The target is a bacterial STAS domain-containing protein.

Target sequence: METFELKVTDQQGNVAVLEIAGYINNEGGEVIAKEARKLIDAGRHTLLLDLRATRIINSIGISLLLEVLEHTLEVKGTLAFCSLTPSIAKTFQIMGLAQYTRIFPDRVTALTELLPSQ

Starting binder: MSREMEEEMRRAFEEYLRAFRERARSPEEIFALLAEFVDALERIAERYRGGDEGLRAKIRFIKEFLKEIGV

Structure prediction before any mutation:
Amino acid sequence: METFELKVTDQQGNVAVLEIAGYINNEGGEVIAKEARKLIDAGRHTLLLDLRATRIINSIGISLLLEVLEHTLEVKGTLAFCSLTPSIAKTFQIMGLAQYTRIFPDRVTALTELLPSQ
Amino acid sequence: MSREMEEEMRRAFEEYLRAFRERARSPEEIFALLAEFVDALERIAERYRGGDEGLRAKIRFIKEFLKEIGV
């Protein structure tokens, strides 16, 4: 089993990028939820989760992403994703997560849309 | 009114969780039950015109359901 990794990058304004590698299960999802709460409390109300290196997510992982969604809604923020496999994108649609989040094909496109153009 | 909406969502949660425990045998059946549950919550929220309150209740029940089934 490969290790789960989370790296926070590209903190500009109220936007934070979370690069995720590995299986989003109960363990990985808890790491994401804890870091996301910390970032939101620090004023990063727009979170972009880059799932380029994630191929698998289970139901507990999804429930923890729904927890992140709840936290972003509390501050009227945005939860966004990029680089989803087709399978994960379909799962997000079934679970109703896609309806309340923004989904982009890749990080460059996501950041172009999420960062203000000055 | 929001109490009535949440009570109806709780009822659906219990019904679908029971169905999962009694009948779900395959990944396909599990996803079908889950999709039906999410759709049922959406219909309840729309019927009560729940708005933000309905959205948050729906997310809570979906989150709890996923924890209960643990797949």
């Amino acid at each position: 089993m490969e290790t789960f990794e989370l790296k926070v990058t590209d903190q500009q304004g109220n936007v934070a990028v979370l690069e995720i590698a590995g299986y989003i299960n109960n363990e990985g999802g808890e790491v994401i939820a804890k870091e996301a709460r910390k970032l939101i409390d620090a004023g990063r109300h727009t979170l972009l989760l880059d799932l380029r290196a994630t191929r698998i997510i289970n139901s507990i992982g999804i429930s923890l992403l729904l927890e992140v969604l709840e936290h972003t809604l509390e501050v009227k923020g945005t939860l966004a994703f990029c680089s989803l496999t087709p399978s994960i994108a379909k799962t997000f649609q079934i679970m109703g997560l896609a309806q309340y989040t923004r989904i982009f094909p890749d990080r460059v496109t996501a950041l172009t849309e999420l960062l203000p153009s000055q | 009114m929001s109490r009535e909406m949440e009570e109806e969502m709780r009822r659906a949660f219990e019904e679908y969780l029971r169905a999962f425990r009694e009948r779900a045998r395959s990944p396909e059946e599990i996803f079908a039950l889950l999709a039906e549950f999410v759709d049922a919550l959406e219909r309840i929220a729309e019927r009560y015109r729940g708005g933000d309150e309905g959205l948050r209740a729906k997310i809570r029940f979906i989150k709890e359901f996923l924890k209960e089934i643990g797949v």

All structures and outcomes here came from computation, and none was measured in an experiment.

## Trial 1: Positions 58 and 67

The starting binder, the first parent, received p.Lys58Phe/p.Lys67Ser in helix 3. Lys58 had packed against and hydrogen-bonded to target Tyr100, while Lys67 had grazed target Ser63. The variant was far less likely to bind, by the model, and could not be placed reliably. Losing the bond to Tyr100 may have contributed, but neither mutation was tested alone.

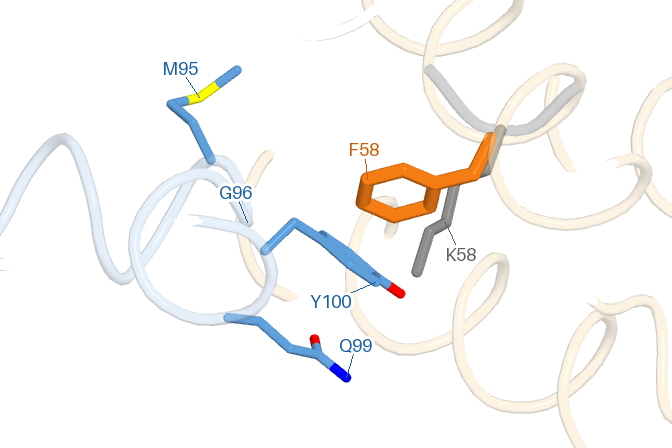
The p.Lys58Phe site, with the old side chain gray, the new one orange, and target Met95, Gly96, Gln99 and Tyr100 blue. These views use one predicted model apiece and draw its polar contacts as dashes; some don't hold up in repeat predictions, and the text doesn't count them.

## Trial 2: Position 60

In helix 3, p.Arg60Met replaced an arginine that only brushed target Glu70. Predicted binding was essentially unchanged, and the parent was kept. Methionine made the same light contact, although binder Lys58 stopped packing against target Tyr100. The charge at position 60 therefore seemed dispensable.

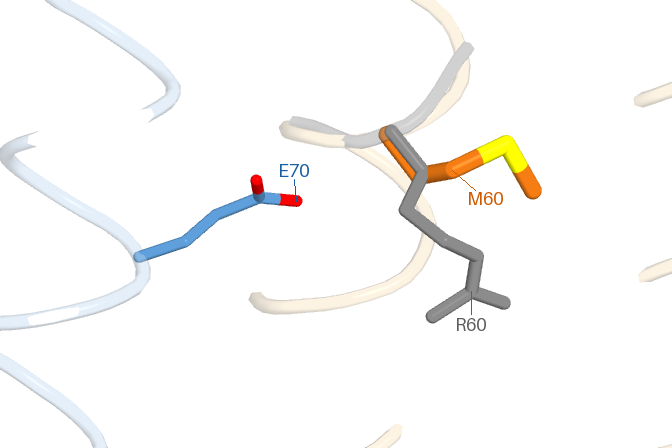
Mutation p.Arg60Met beside target Glu70.

## Trial 3: Position 63

The mutation p.Lys63Thr shortened a helix 3 residue that lay against target Ser63, Leu66, Glu67 and Glu70, forming a salt bridge with the last. It was expected to reduce affinity and was dropped. Threonine only skimmed the first three, and binder Leu66 lost its backbone hydrogen bond to target Ser59. A new salt bridge from binder Lys67 to target Glu67 apparently could not replace the lost reach and charge.

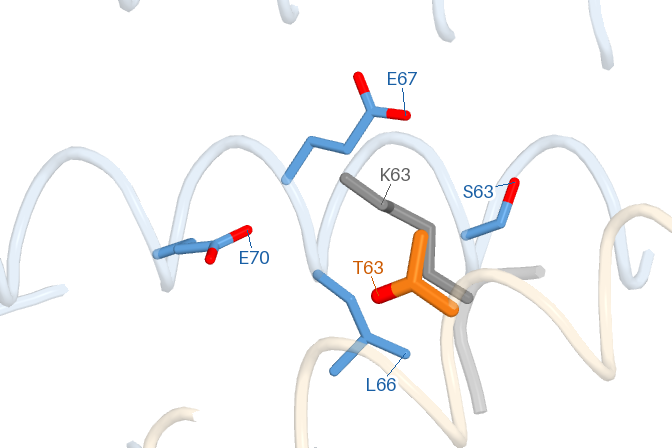
Mutation p.Lys63Thr with target Ser63, Leu66, Glu67 and Glu70.

## Trial 4: Positions 60 and 69

Next, p.Arg60Leu/p.Ile69Val altered helix 3 residues in faint contact with target Glu70 and Ser59, respectively. This design was expected to be a weaker binder than the parent. Leu60 had no persistent target contact, and Val69 still grazed Ser59. These small differences did not explain the result.

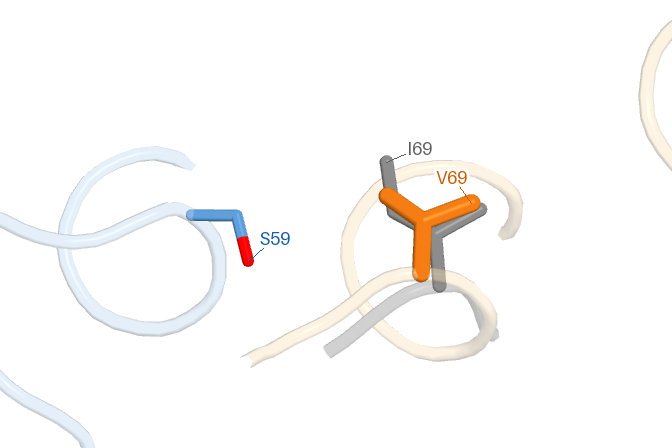
Mutation p.Ile69Val next to target Ser59.

## Trial 5: Position 69

With p.Ile69Asn, the isoleucine that brushed target Ser59 became polar. The mutation was predicted to diminish binding sharply, and no dependable bound structure emerged. Since Ile69 scarcely met the target, its hydrophobic bulk may instead have supported the end of helix 3, which would also fit the milder loss in the variant containing Val69.

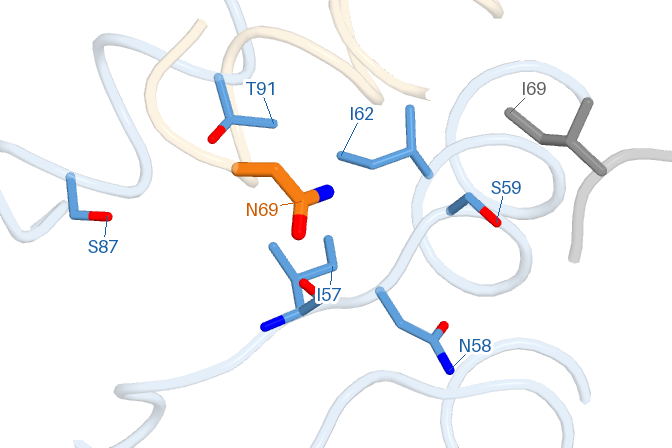
The p.Ile69Asn variant laid onto the parent's pose, near target residues including Asn58, Ser59, Ile62 and Thr91.

## Trial 6: Position 71

At the binder's C-terminus, p.Val71Ala trimmed a loop residue that made a backbone hydrogen bond to target Ser59. Expected affinity stayed about level, so the parent remained. Ala71 lacked that bond and lightly touched target Ile60, suggesting that neither the valine nor its bond was essential.

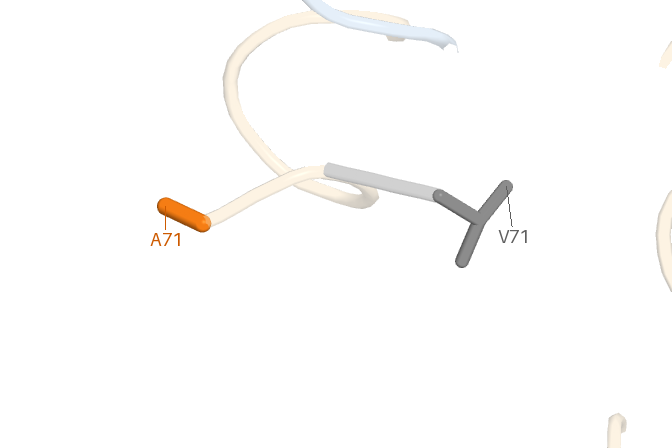
The p.Val71Ala site, with the parent laid onto the new pose and no target residue close enough to draw.

## Trial 7: Position 42

In helix 2, p.Glu42Asn removed a charge at the fringe of target Gln99 and Tyr100. The variant was about as likely to bind as the parent, by the model, and was not kept. Asn42 made no lasting target contact, and binder Lys58 lost its packing against Tyr100. Position 42 appeared peripheral.

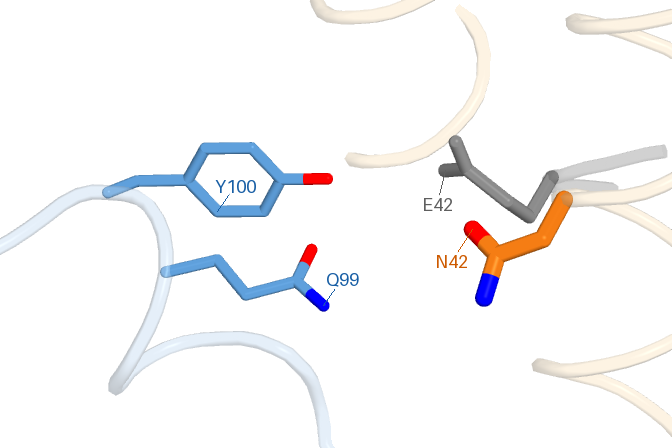
Mutation p.Glu42Asn near target Gln99 and Tyr100.

## Trial 8: Position 66

The mutation p.Leu66Tyr enlarged a helix 3 residue nestled among target Ser59, Ile62, Ser63 and Met95, with a backbone hydrogen bond to Ser59. It was predicted to diminish binding, and leucine stayed. Tyrosine kept the bond and most of the packing, exchanging target Ser63 for target Leu66. Its bulky ring and polar hydroxyl probably suited this largely hydrophobic patch less well.

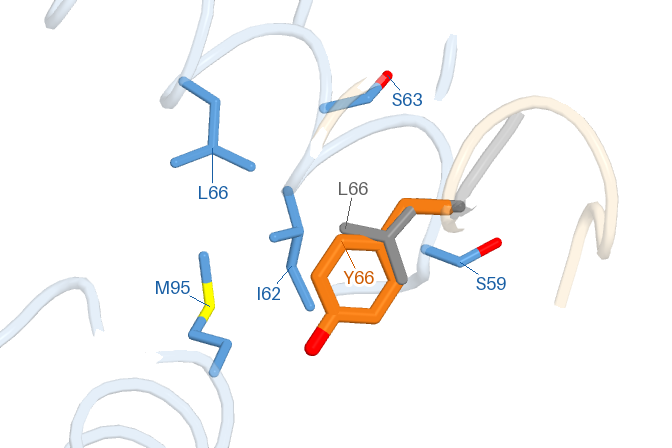
Mutation p.Leu66Tyr among target Ser59, Ile62, Ser63, Leu66 and Met95.

## Trial 9: Positions 42 and 56

This trial combined p.Glu42Tyr/p.Arg56Met. Glu42 had skirted target Gln99 and Tyr100, while Arg56, in helix 3, had rested on target Leu73 and hydrogen-bonded to its backbone. Predicted binding hardly moved, and the parent stood. Tyr42 found no stable partner, and Met56 packed against target Glu70, perhaps offsetting the lost arginine contacts.

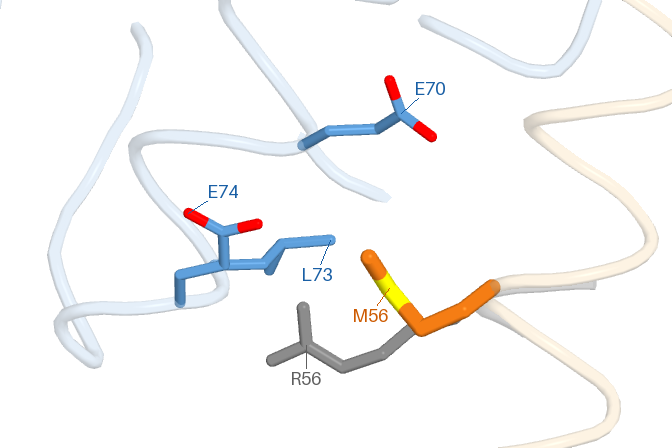
Mutation p.Arg56Met with target Glu70, Leu73 and Glu74.

## Trial 10: Position 70

In the C-terminal loop, p.Gly70Asn added a side chain where glycine had only grazed target Ser59 and Ile60. It was expected to enhance affinity, and the variant became the new parent. Asn70 made a backbone hydrogen bond to Ser59 and packed against Ile60. These contacts probably secured the binder's tail, outweighing the packing lost between binder Lys63 and target Glu70, whose salt bridge survived.

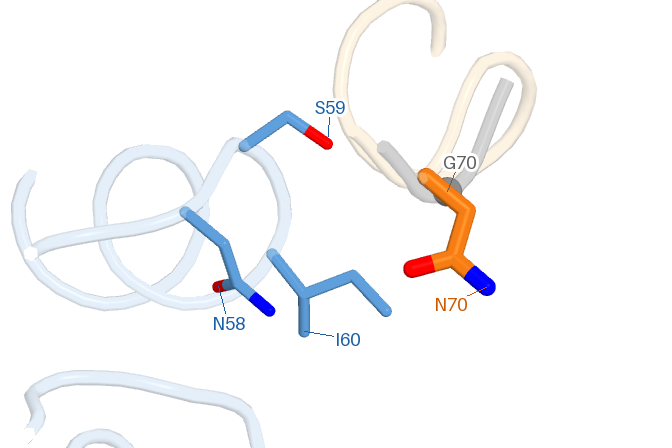
Mutation p.Gly70Asn beside target Asn58, Ser59 and Ile60.

## Trial 11: Positions 66 and 70

The pair p.Leu66His/p.Asn70Tyr changed residues that both made backbone hydrogen bonds to target Ser59. Leu66 had also occupied the patch around target Ile62 and Met95, and Asn70 had leaned on target Ile60. The design was expected to be a much weaker binder and was discarded.

His66 hydrogen-bonded to target Ser59 and the Met95 backbone, Tyr70 kept only the Ile60 packing, and binder Glu42 and Ile59 gained contacts with target Tyr100. However, binder Val38 came off Met95, and binder Lys58 and Val71 lost their hydrogen bonds to Tyr100 and Ser59. The new bonds seemingly did not compensate for a rearranged interface, though the blame could not be divided between the mutations.

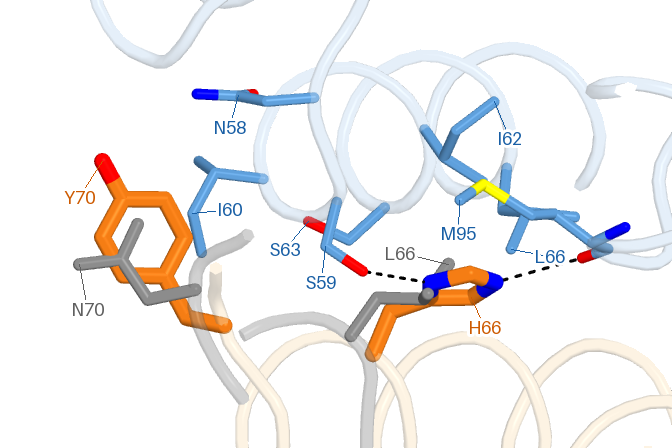
Mutations p.Leu66His/p.Asn70Tyr with target residues including Ser59, Ile60, Ile62 and Met95.

## Trial 12: Positions 31 and 66

In p.Phe31Tyr/p.Leu66Gln, the replaced residues were a helix 2 phenylalanine resting on target Ile94 and the leucine against target Ile62 and Met95. By the model, the variant was far less likely to bind, and its placement was uncertain. A polar amide on that hydrophobic patch was a plausible cause, although Tyr31 may have contributed.

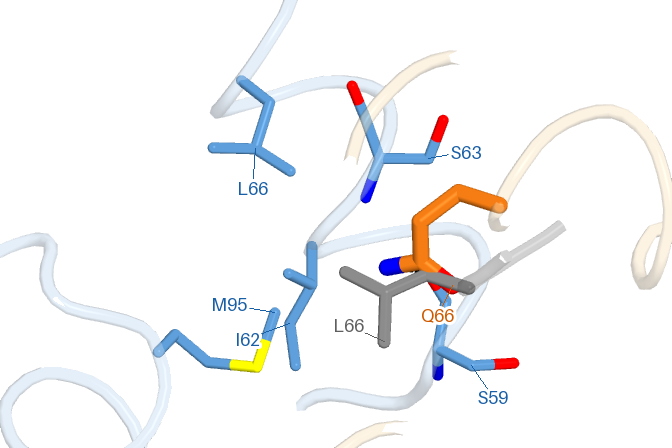
Mutation p.Leu66Gln with target Ser59, Ile62, Ser63, Leu66 and Met95.

## Trial 13: Positions 63 and 66

The mutations p.Lys63Met/p.Leu66Asp replaced the lysine salt-bridged to target Glu70 and the leucine covering target Ile62 and Met95. Together they were expected to reduce affinity greatly, and no credible complex was obtained. Removing a salt bridge and setting a carboxylate against nonpolar side chains could each have been costly.

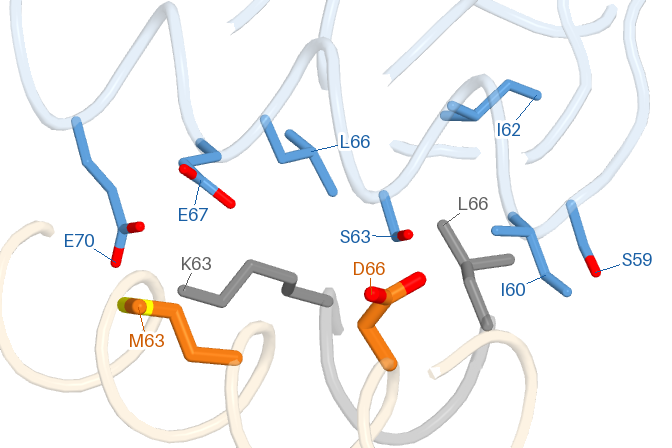
The p.Lys63Met/p.Leu66Asp variant laid onto the parent's pose, near target residues including Ser59, Ile62, Glu67 and Glu70.

## Trial 14: Positions 31 and 63

Next came p.Phe31Leu/p.Lys63Arg. Phe31 had contacted target Ile94, while Lys63 had lain along target Ser63, Leu66 and Glu67 and paired with Glu70. Predicted affinity was similar, so the parent was retained.

Leu31 still met Ile94. Arg63 formed salt bridges with both glutamates and a backbone hydrogen bond to Ser63, while binder Ile59 lost its packing against target Leu66. Taken with the threonine result, this suggested that position 63 suited a long, positive side chain.

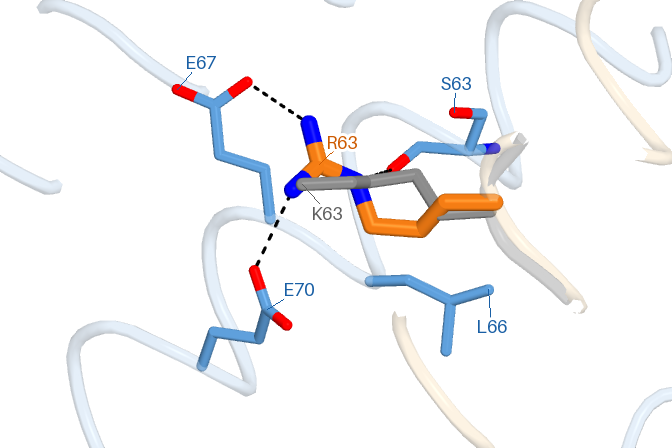
Mutation p.Lys63Arg facing target Ser63, Leu66, Glu67 and Glu70.

## Trial 15: Position 42

The mutation p.Glu42Gln neutralized the helix 2 glutamate, which in this parent just reached target Tyr100. It left predicted binding much the same and was not adopted. Like asparagine and tyrosine before it, glutamine held no consistent target contact, again implying a minor position.

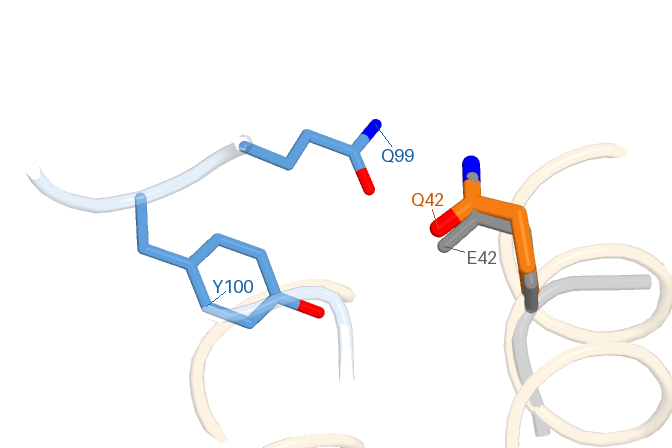
Mutation p.Glu42Gln near target Gln99 and Tyr100.

## Trial 16: Positions 56 and 62

Helix 3 received p.Arg56Phe/p.Ile62Leu. In this parent, Arg56 only skimmed target Glu70, Leu73 and Glu74, and Ile62 sat against target Leu66. The pair was predicted to boost binding, and both mutations were carried forward.

Phe56 packed against the residues arginine had skimmed, and Leu62 kept the contact with target Leu66. Binder Lys63 traded its packing on target Ser63 for a backbone hydrogen bond. The aromatic ring may have covered Leu73 and the glutamates' nonpolar stems more fully, but its effect was not separated from that of Leu62.

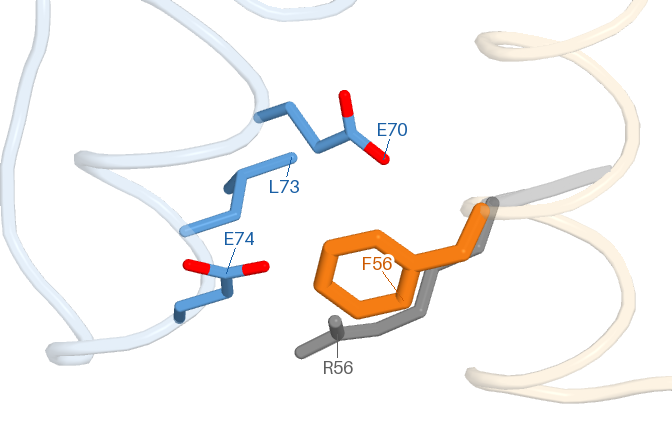
Mutation p.Arg56Phe with target Glu70, Leu73 and Glu74.

## Trial 17: Position 31

With p.Phe31Ala, helix 2 lost the ring that rested on target Ile94. The variant was expected to bind about as well as the parent, which was kept. Even alanine packed against Ile94, so this contact apparently needed little bulk.

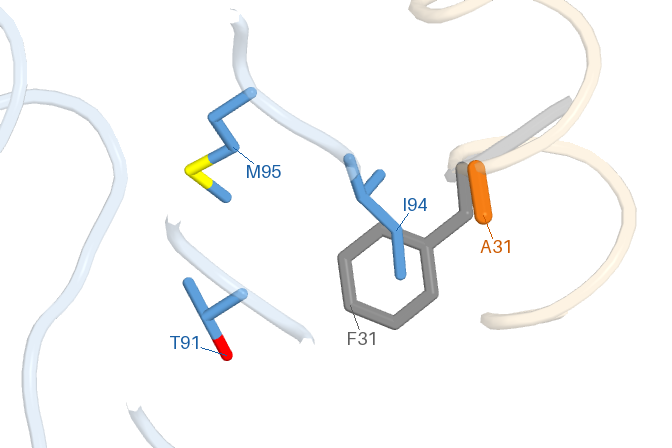
Mutation p.Phe31Ala near target Thr91, Ile94 and Met95.

## Trial 18: Positions 31 and 59

The pair p.Phe31Leu/p.Ile59Leu changed the residue on target Ile94 and a helix 3 isoleucine lying against target Leu66 and Leu69. Modelled affinity showed no clear change, and neither mutation was adopted. Leu31 held on to Ile94, while Leu59 kept Leu69 and swapped target Leu66 for Glu70. Either branched hydrophobic residue seemed acceptable at position 59.

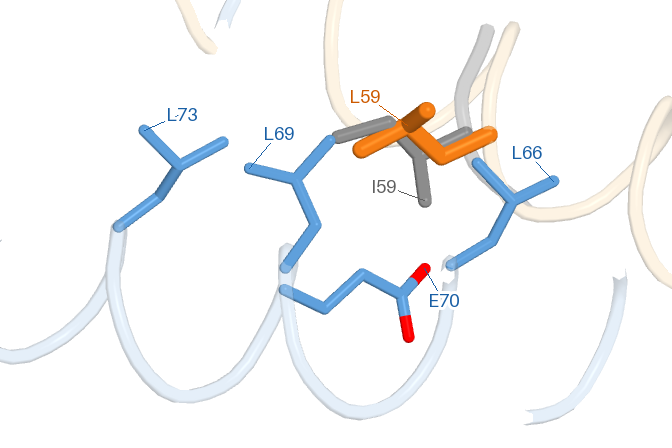
Mutation p.Ile59Leu among target Leu66, Leu69, Glu70 and Leu73.

## The resulting design

The best design overall carried p.Arg56Phe/p.Ile62Leu/p.Gly70Asn. It was expected to be a much stronger binder than the starting design, and its interface was predicted with confidence.

Final binder: MSREMEEEMRRAFEEYLRAFRERARSPEEIFALLAEFVDALERIAERYRGGDEGLFAKIRFLKEFLKEINV

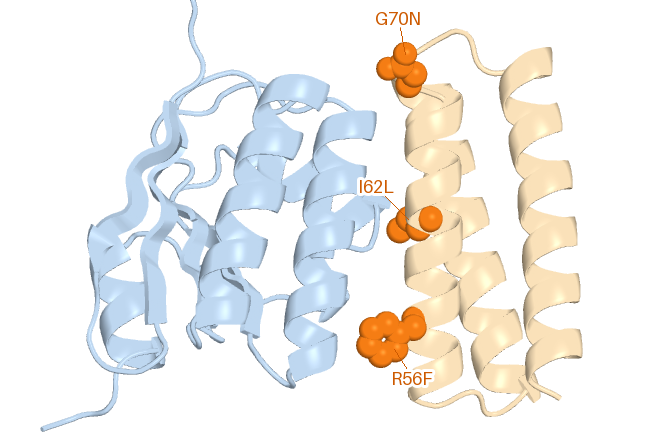
The whole final complex, with the target pale blue, the binder pale orange and the side chains that differ from the start as orange spheres.

## What the predictions favored

Binder helix 3 carried most of the interface, and the predictions favored a hydrophobic face along it. Leu55 met target Leu73 and Tyr100, Ile59 covered target Leu66 and Leu69, and the jointly introduced Phe56 and Leu62 lay on target Leu73 and Leu66, respectively. At binder position 66, against target Ile62 and Met95, leucine fared best. Tyrosine alone lowered predicted affinity, and histidine, glutamine and aspartate, each with a second mutation, accompanied large losses.

Around this face, the model preferred a long, positive lysine or arginine at binder position 63 to reach target Glu70, and asparagine over glycine at 70 to engage target Ser59 and Ile60. Binder Lys58, hydrogen-bonded to target Tyr100, looked worth keeping, although it was never changed alone. In helix 2, Leu34 and Val38 supplied nonpolar packing against target Met95 and were not varied.

Binder positions 31, 42 and 71 tolerated the single mutations tried, as did position 60 with methionine. Light contact did not guarantee such freedom, as Ile69 showed. The predictions argued against polar or bulky replacements for binder Leu66, a short neutral residue at 63, and a polar residue at 69.